The target is a TraR/DksA family transcriptional regulator from Marinobacterium.

Target sequence: MSALLSHDELEGIALELRELLDSLHEELADELHTIEHARHQLQQARARQSDREAALELAQRLNLEHLREHLDTIAACNEALQRISRGHYGRCTRCGEAIELNLLRADPLTHRCMACQS

Starting minibinder sequence: MSKFYRRFRFLRELEQALKKQGYSNAQAQYGLAMVAEWLDALEDDVDESDKKEILRYAKENGFEAFYEKYIKKQ

This is the structural model for those sequences.
Amino acid sequence: MSALLSHDELEGIALELRELLDSLHEELADELHTIEHARHQLQQARARQSDREAALELAQRLNLEHLREHLDTIAACNEALQRISRGHYGRCTRCGEAIELNLLRADPLTHRCMACQS
Amino acid sequence: MSKFYRRFRFLRELEQALKKQGYSNAQAQYGLAMVAEWLDALEDDVDESDKKEILRYAKENGFEAFYEKYIKKQ
């Protein structure tokens, strides 16, 4: 397979992925801190019984889907960095052809070329 | 938070909004690429309040109206 991205383009994308990964780790740390606070509030509410409804409302405010999305994105960043190191980054996982550069610029975690999206 | 992360989050939110409007994955990706190219062509960064308005407009009016209003003039 021919290389479609230059060494400089790959290094730039790797830098962007590492910056993205750092930001995602910061967001994750904040989310985990929020979850720990919610856990403590729930424990206090259960102990007092009178705050059970407040604890349930707080639990509803926890965005577990948002947490899952962050974890999934972290995993995708690590996979993309691994593909860069192995020389496979920028290839469609379905057809093996080059992913369009404008798609990779919009989302460096893209796995499929335009033709394989549907 | 880096400017790259904020750009990534904005484009992700736009993609999700397009999918909720019934666009296919391919249509959403094409629209995302066009918006990313438009953002990169601007001399100044779009500030966060403008990004929020853009997302609101796209959600309320659909991608084609957003494209006509913000992008088609190049």
């Amino acid at each position: 397979m021919s290389a479609l991205l230059s060494h400089d383009e790959l290094e730039g994308i790797a830098l962007e992925l590492r910056e993205l990964l750092d930001s995602l780790h910061e967001e994750l740390a904040d989310e985990l801190h929020t979850i720990e606070h919610a856990r403590h509030q729930l424990q206090q509410a259960r102990a007092r019984q009178s705050d059970r409804e407040a604890a349930l409302e707080l639990a509803q405010r926890l965005n577990l889907e948002h947490l899952r999305e962050h974890l999934d994105t972290i995993a995708a960043c690590n996979e993309a960095l691994q593909r860069i190191s192995r020389g496979h980054y920028g290839r469609c996982t379905r057809c093996g052809e080059a992913i369009e550069l404008n798609l990779l610029r919009a989302d460096p975690l893209t796995h499929r070329c335009m033709a394989c999206q549907s | 938070m880096s400017k790259f992360y904020r750009r990534f989050r904005f484009l992700r939110e736009l993609e999700q909004a397009l999918k909720k409007q019934g666009y296919s994955n391919a249509q959403a990706q094409y629209g995302l690429a066009m918006v990313a190219e438009w953002l990169d062509a601007l001399e100044d960064d779009v500030d966060e309040s403008d990004k929020k308005e853009i997302l609101r407009y796209a959600k309320e009016n659909g991608f084609e109206a957003f494209y006509e209003k913000y992008i088609k003039k190049q």

All structures and outcomes here are computational predictions about the interface, not measurements.

## Variant 1: Arg12

The first mutation puts isoleucine in place of Arg12, a residue on binder helix 1 that only grazes target Glu69, Thr73, Asp107 and Leu109. Introducing it sharply lowers predicted affinity, so the starting design remains the parent.

No reliable bound arrangement emerges. With two acidic target residues nearby, arginine's positive charge may matter more than its light contacts suggest.

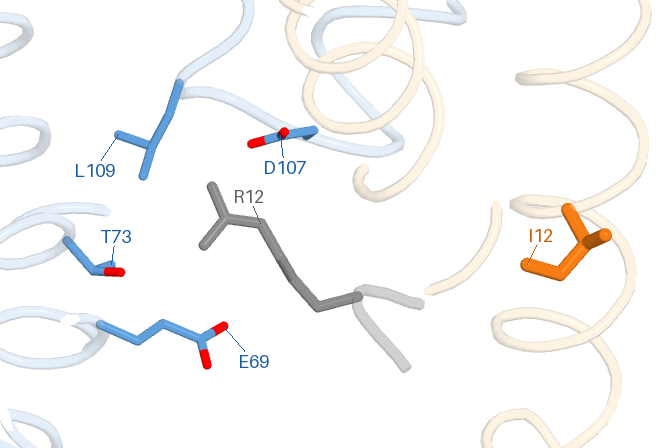
Isoleucine (orange) in place of Arg12 (gray), laid onto the parent's pose, with target Glu69, Thr73, Asp107 and Leu109 in blue. These views use one predicted model apiece and draw its polar contacts as dashes; the description keeps to bonds found in a majority of the models.

## Variant 2: Phe8

Serine goes in place of Phe8, whose ring extends from helix 1 against target Leu20, Thr73 and Leu109. According to the prediction, this makes the binder much worse at holding the target.

The variant cannot be placed with confidence, probably because a small polar side chain leaves this largely hydrophobic patch uncovered.

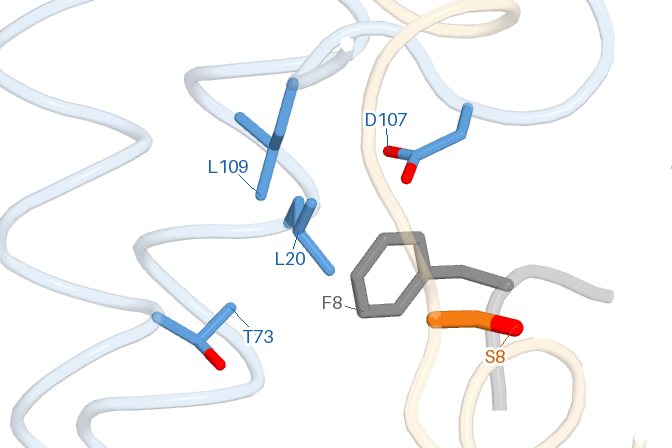
Serine in place of Phe8, overlaid on the parent beside target Leu20, Thr73 and Leu109.

## Variant 3: Phe4 and Phe8

Here leucine in place of Phe8 accompanies aspartate in place of Phe4, a helix 1 residue resting on target Glu16, Leu20 and Pro108. The pair probably impairs binding severely.

There is no trustworthy complex to inspect. Aspartate would bring negative charge toward target Glu16, and leucine covers less surface than phenylalanine, but either could be responsible.

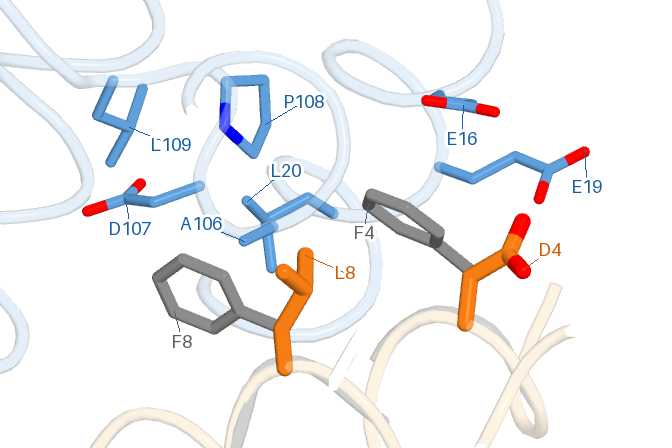
Aspartate and leucine in place of Phe4 and Phe8, overlaid near target Glu16, Leu20, Pro108 and Leu109.

## Variant 4: Ala36

On binder helix 2, leucine goes in place of Ala36, which sits against target Ala106. Grafting it onto the parent greatly loosens the predicted grip.

The binding mode becomes uncertain. I suspect that a bulky, wholly nonpolar side chain fits poorly at this close approach.

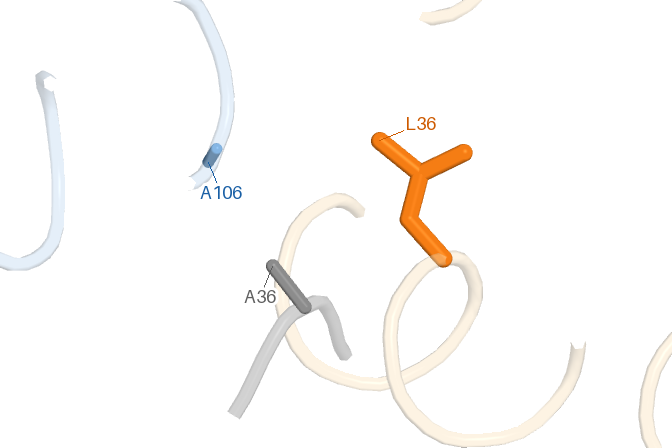
Leucine in place of Ala36, overlaid opposite target Ala106.

## Variant 5: Met1, Arg12 and Tyr30

This variant has lysine in place of Met1, leucine in place of Arg12 and valine in place of Tyr30. In the parent, the terminal methionine lies on target Ser23 and Glu27, and the helix 2 tyrosine on target Met114. The computed outcome is a large loss of engagement.

No convincing pose remains. Removing the arginine's charge again is a plausible cause, and valine may fall short of target Met114, though the effects cannot be separated.

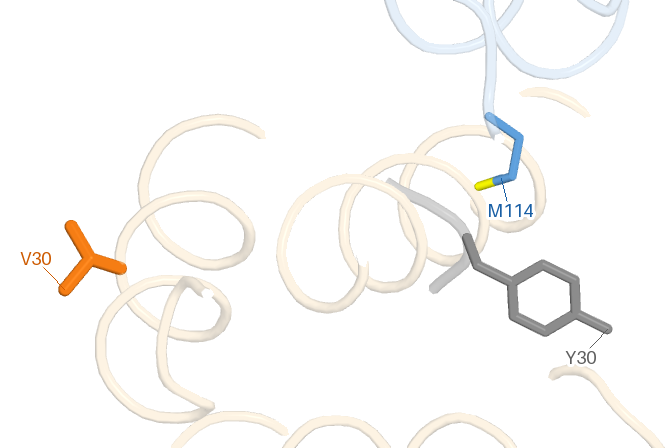
Valine in place of Tyr30, overlaid beside target Met114.

## Variant 6: Arg7 and Arg12

Valine in place of Arg12 comes with tyrosine in place of Arg7, which reaches from helix 1 to hydrogen-bond with the backbone of target Arg105. Introducing both lowers the expected affinity steeply.

The complex is poorly defined. Helix 1 gives up two positive charges, which may be costly against a rather acidic surface.

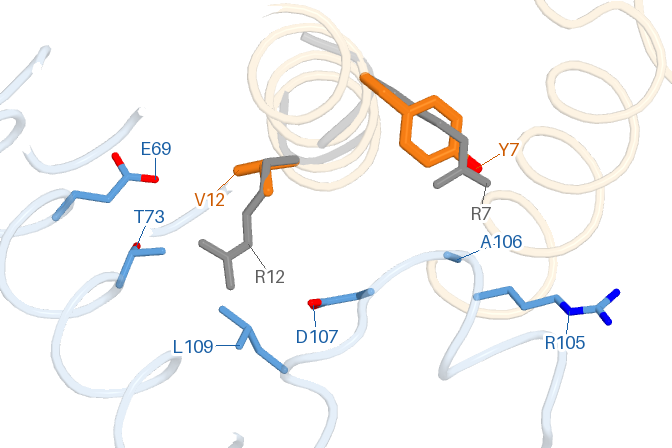
Tyrosine and valine in place of Arg7 and Arg12, overlaid near target Glu69, Arg105 and Asp107.

## Variant 7: Arg7 and Ala33

Proline goes in place of Arg7, and glycine in place of Ala33, a helix 2 contact for target Asn102. The prediction has this binder holding the target far less well.

It finds no dependable position. Both new residues tend to destabilize helices, so the fold may suffer along with the contacts.

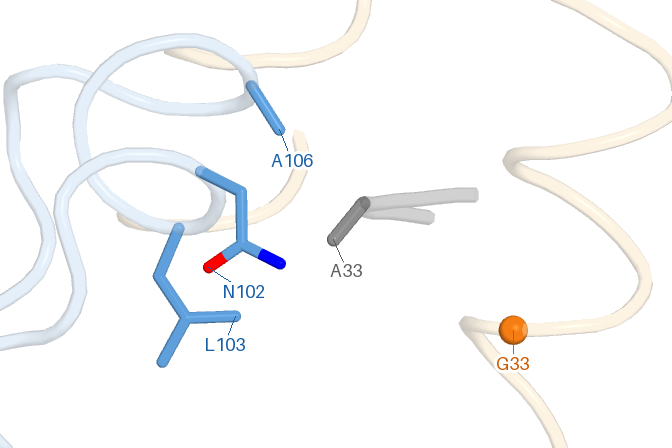
Glycine in place of Ala33, overlaid near target Asn102, Leu103 and Ala106.

## Variant 8: Arg12, Gln29 and Leu32

The mutations are glutamate in place of Arg12, phenylalanine in place of Gln29 and aspartate in place of Leu32. On helix 2, Gln29 leans on target Gln117, while Leu32 brushes target Ala106. Together they probably do great harm to binding.

Without a credible pose I can only infer a cause: the new carboxylates may be repelled around target Asp107.

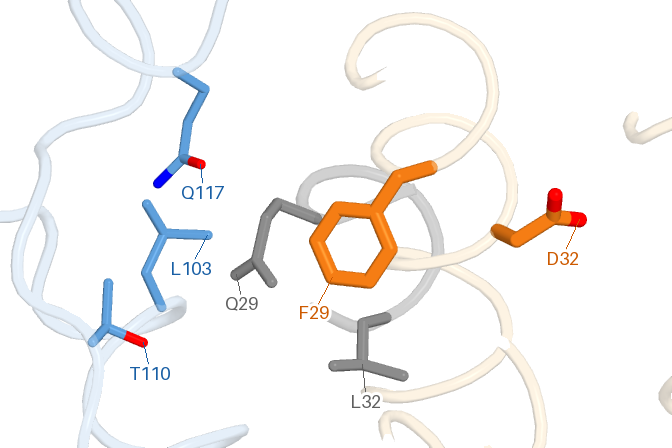
Phenylalanine and aspartate in place of Gln29 and Leu32, overlaid near target Leu103, Thr110 and Gln117.

## Variant 9: Arg7 and Ala36

Glutamate in place of Arg7 and isoleucine in place of Ala36 alter the partners of target Arg105 and Ala106, respectively. Grafted onto the parent, they leave the modelled grip much looser.

Placement is again unreliable. Glutamate cannot donate arginine's hydrogen bond, and isoleucine may fit as awkwardly as leucine seems to.

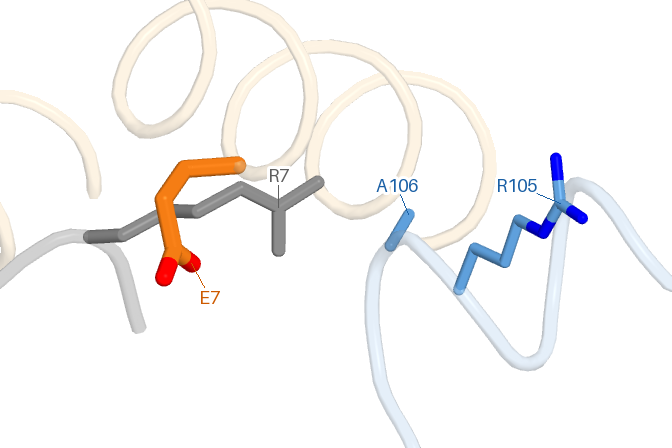
Glutamate in place of Arg7, overlaid beside target Arg105 and Ala106.

## Variant 10: Ala26

Glutamate goes in place of Ala26, which skims target Met114, Gln117 and Ser118 from early in helix 2. The predicted result is a heavy loss of engagement, and the starting design is still the parent.

No clear binding mode survives. The site may have trouble accommodating a partly buried carboxylate.

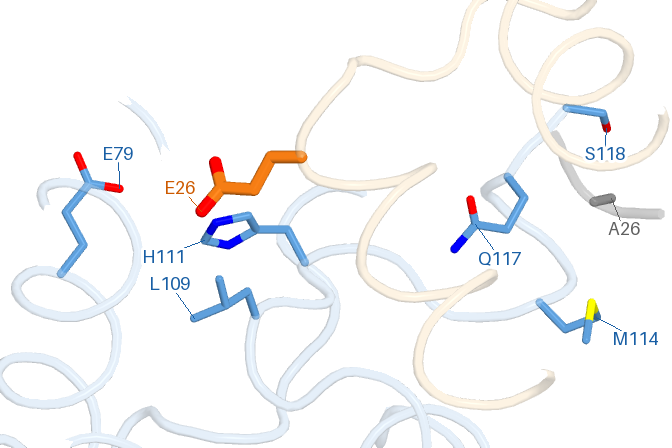
Glutamate in place of Ala26, overlaid near target Glu79, Met114, Gln117 and Ser118.

## Variant 11: Gln29

Lysine goes in place of Gln29, the helix 2 neighbor of target Gln117. Introducing it greatly raises predicted affinity, and this variant becomes the parent.

Lysine retains that contact, lies against target Leu103 and forms a salt bridge with target Asp107. Its hydrocarbon stem and charged tip seem well matched to this mixed surface. Elsewhere, binder Phe8 gains target Pro108, and binder Glu37 hydrogen-bonds to target Asn102. Binder Met1 loses touch with target Glu27, and binder Tyr5 loses its hydrogen bond to target His70.

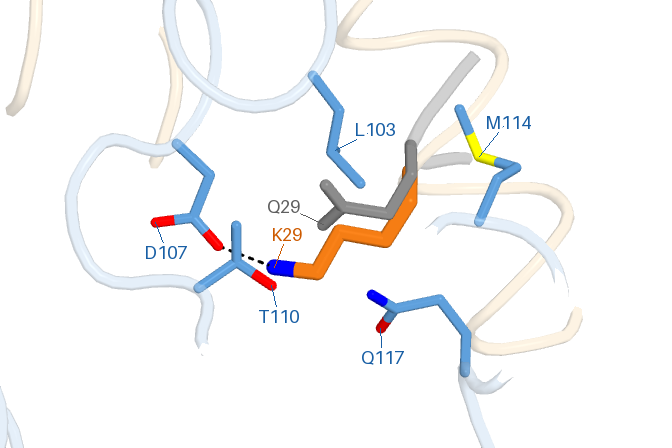
Lysine in place of Gln29, with target Leu103, Asp107 and Gln117.

## Variant 12: Met1, Phe4 and Ala26

This variant carries serine in place of Met1, histidine in place of Phe4 and leucine in place of Ala26. The methionine touches target Ser23, the phenylalanine covers target Glu16, Leu20 and Pro108, and the alanine just reaches target Met114 and Gln117. By the prediction, the binder becomes worse at holding the target, so the parent stays.

Serine makes no lasting contact. Histidine keeps target Glu16 and hydrogen-bonds to Glu19 but gives up Leu20 and Pro108, while leucine settles against target Met114 and Gln117. Binder Tyr5 and Arg9 switch their polar contacts from target Glu27 to target His70 and Glu69, respectively, and binder Phe8 also loses target Pro108. Reduced hydrophobic cover by helix 1 may outweigh the added packing.

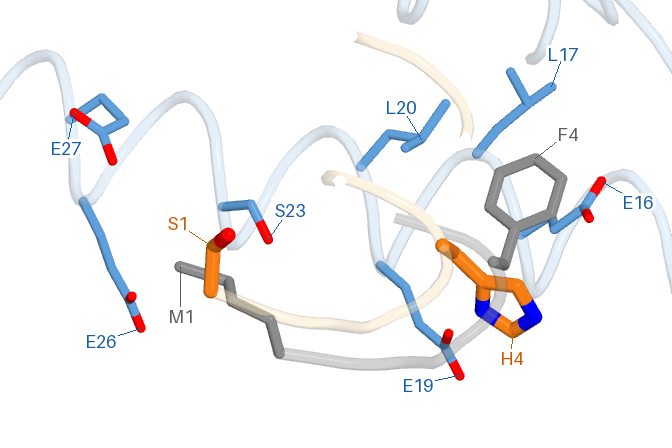
Serine and histidine in place of Met1 and Phe4, with target Glu16, Glu19, Leu20 and Ser23.

## Variant 13: Arg7, Ala33 and Glu37

Aspartate goes in place of Arg7, leucine in place of Ala33 and phenylalanine in place of Glu37. The arginine bonds to the backbone of target Arg105, and both helix 2 residues meet target Asn102. The combination probably weakens binding drastically and is dropped.

The binder has no assured pose. Two large hydrophobic groups may crowd the target's polar Asn102, although the charge reversal could also contribute.

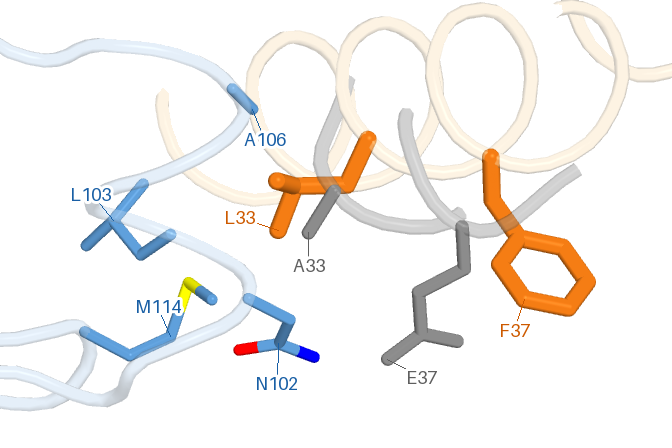
Leucine and phenylalanine in place of Ala33 and Glu37, overlaid near target Asn102, Leu103 and Ala106.

## Variant 14: Asn25

Tyrosine goes in place of Asn25, which meets target Ser118 at the start of binder helix 2. Grafting it onto the parent loosens the computed grip, and it is not kept.

Tyrosine still touches that serine, while binder Phe8 loses target Pro108. The local contacts do not explain the decline.

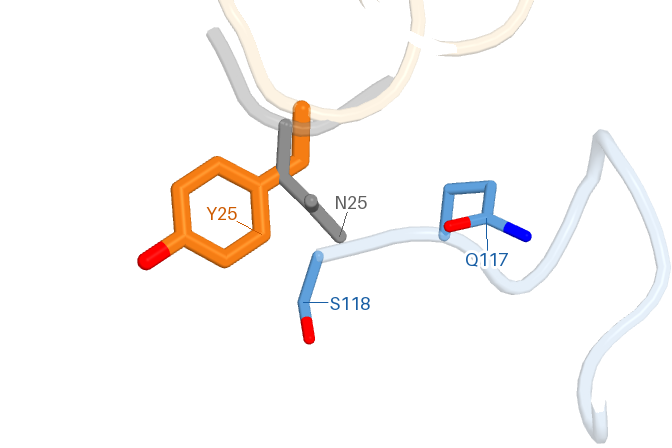
Tyrosine in place of Asn25, with target Gln117 and Ser118.

## Variant 15: Asp50

Serine goes in place of Asp50, a helix 3 residue with no persistent target contact. Predicted engagement is essentially unchanged, and the parent is retained.

Binder Met1 regains target Glu27, but the serine also stays clear of the target, which probably explains the neutral result.

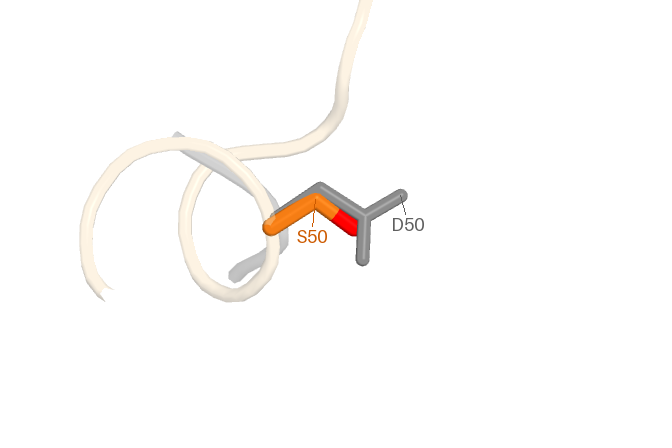
Serine in place of Asp50, with no target residue near enough to show.

## Variant 16: Met1 and Ile54

Proline in place of Met1 is paired with methionine in place of Ile54. The old methionine rests on target Ser23, whereas the helix 3 isoleucine lies off the interface. Introducing both raises the expected affinity, giving a new parent.

Neither new residue contacts the target consistently, so the contacts offer no explanation. An effect on the binder's own conformation is possible, but neither mutation can be singled out.

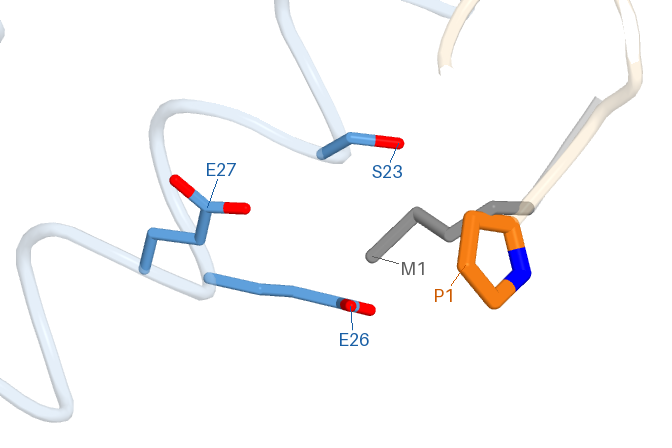
Proline in place of Met1, with target Ser23, Glu26 and Glu27.

## Variant 17: Gln16, Leu32 and Ala36

Lysine goes in place of Gln16, isoleucine in place of Leu32 and asparagine in place of Ala36. The helix 1 glutamine hydrogen-bonds to target Glu69, and the other two sit against target Ala106. According to the prediction, the binder now holds the target better, and all three are kept.

Lysine forms a salt bridge with target Glu69, while binder Arg12 gives up its own bridge there and lies against target Asp107. Isoleucine and asparagine both keep target Ala106. Asparagine also hydrogen-bonds to the backbone of target Arg105, as binder Arg7 lets go of it. Binder Tyr5 recovers target His70, and the backbone of binder Ser2 bonds to target Ser23.

An amide that can pair with the target backbone may explain why position 36 accepts asparagine when the leucine and isoleucine variants fare badly. The parent differs, however, and the gain belongs to the three mutations jointly.

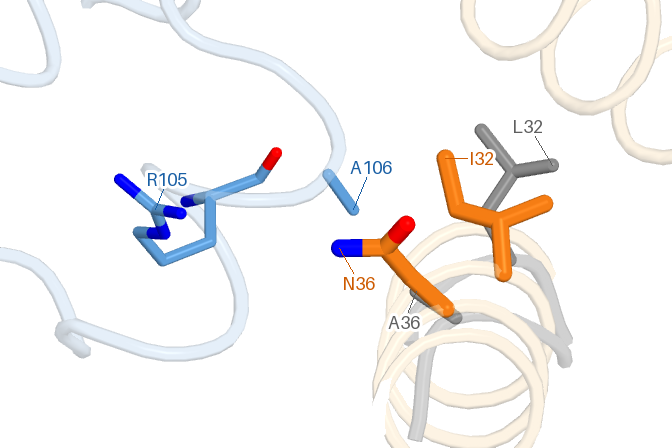
Isoleucine and asparagine in place of Leu32 and Ala36, with target Arg105 and Ala106.

## What the target asks of a binder

Variant 17 is the best overall, with a confidently modelled interface and far better predicted binding than the start. It carries Pro1, Lys16, Lys29, Ile32, Asn36 and Met54.

Final sequence: PSKFYRRFRFLRELEKALKKQGYSNAQAKYGIAMVNEWLDALEDDVDESDKKEMLRYAKENGFEAFYEKYIKKQ

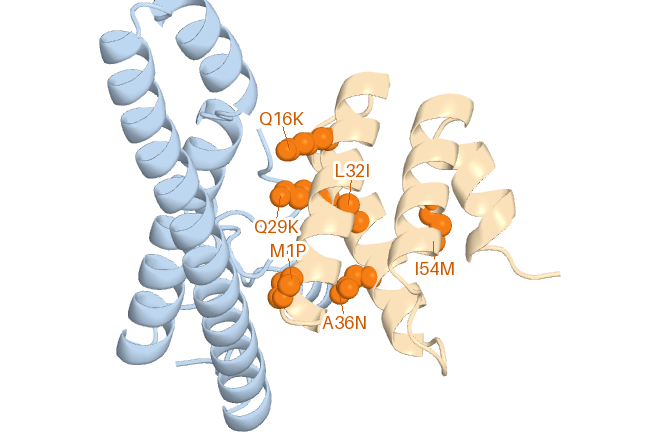
The final complex, with the target pale blue, the binder pale orange and side chains that differ from the start as orange spheres.

On binder helix 1, the predictions favor aromatic residues at Phe4, Tyr5 and Phe8, covering the target surface around Leu20, Leu24, Pro108 and Leu109. Positive side chains border them: binder Arg9 and Lys16 pair with target Glu27 and Glu69, and binder Arg12 lies on target Asp107 while bonding to the backbone of target Ala106. Every variant that replaces this arginine is predicted to bind far worse.

On helix 2, the clearest preference is lysine at position 29, the only single mutation to improve predicted binding, apparently by joining target Leu103 and Asp107. The favored design also has an aliphatic residue at 32 and an amide at 36 against target Ala106, a small residue at 33 and a hydrogen-bonding one at 37 beside target Asn102, and Asn25 and Tyr30 along the target's C-terminal stretch.

The predictions disfavor serine at binder position 8, tyrosine at 25, glutamate at 26 and bulky aliphatic residues at 36. Less directly, the combined mutations argue against polar replacements for Phe4, helix-breaking residues within the two contact helices, and added negative charge on the binding face.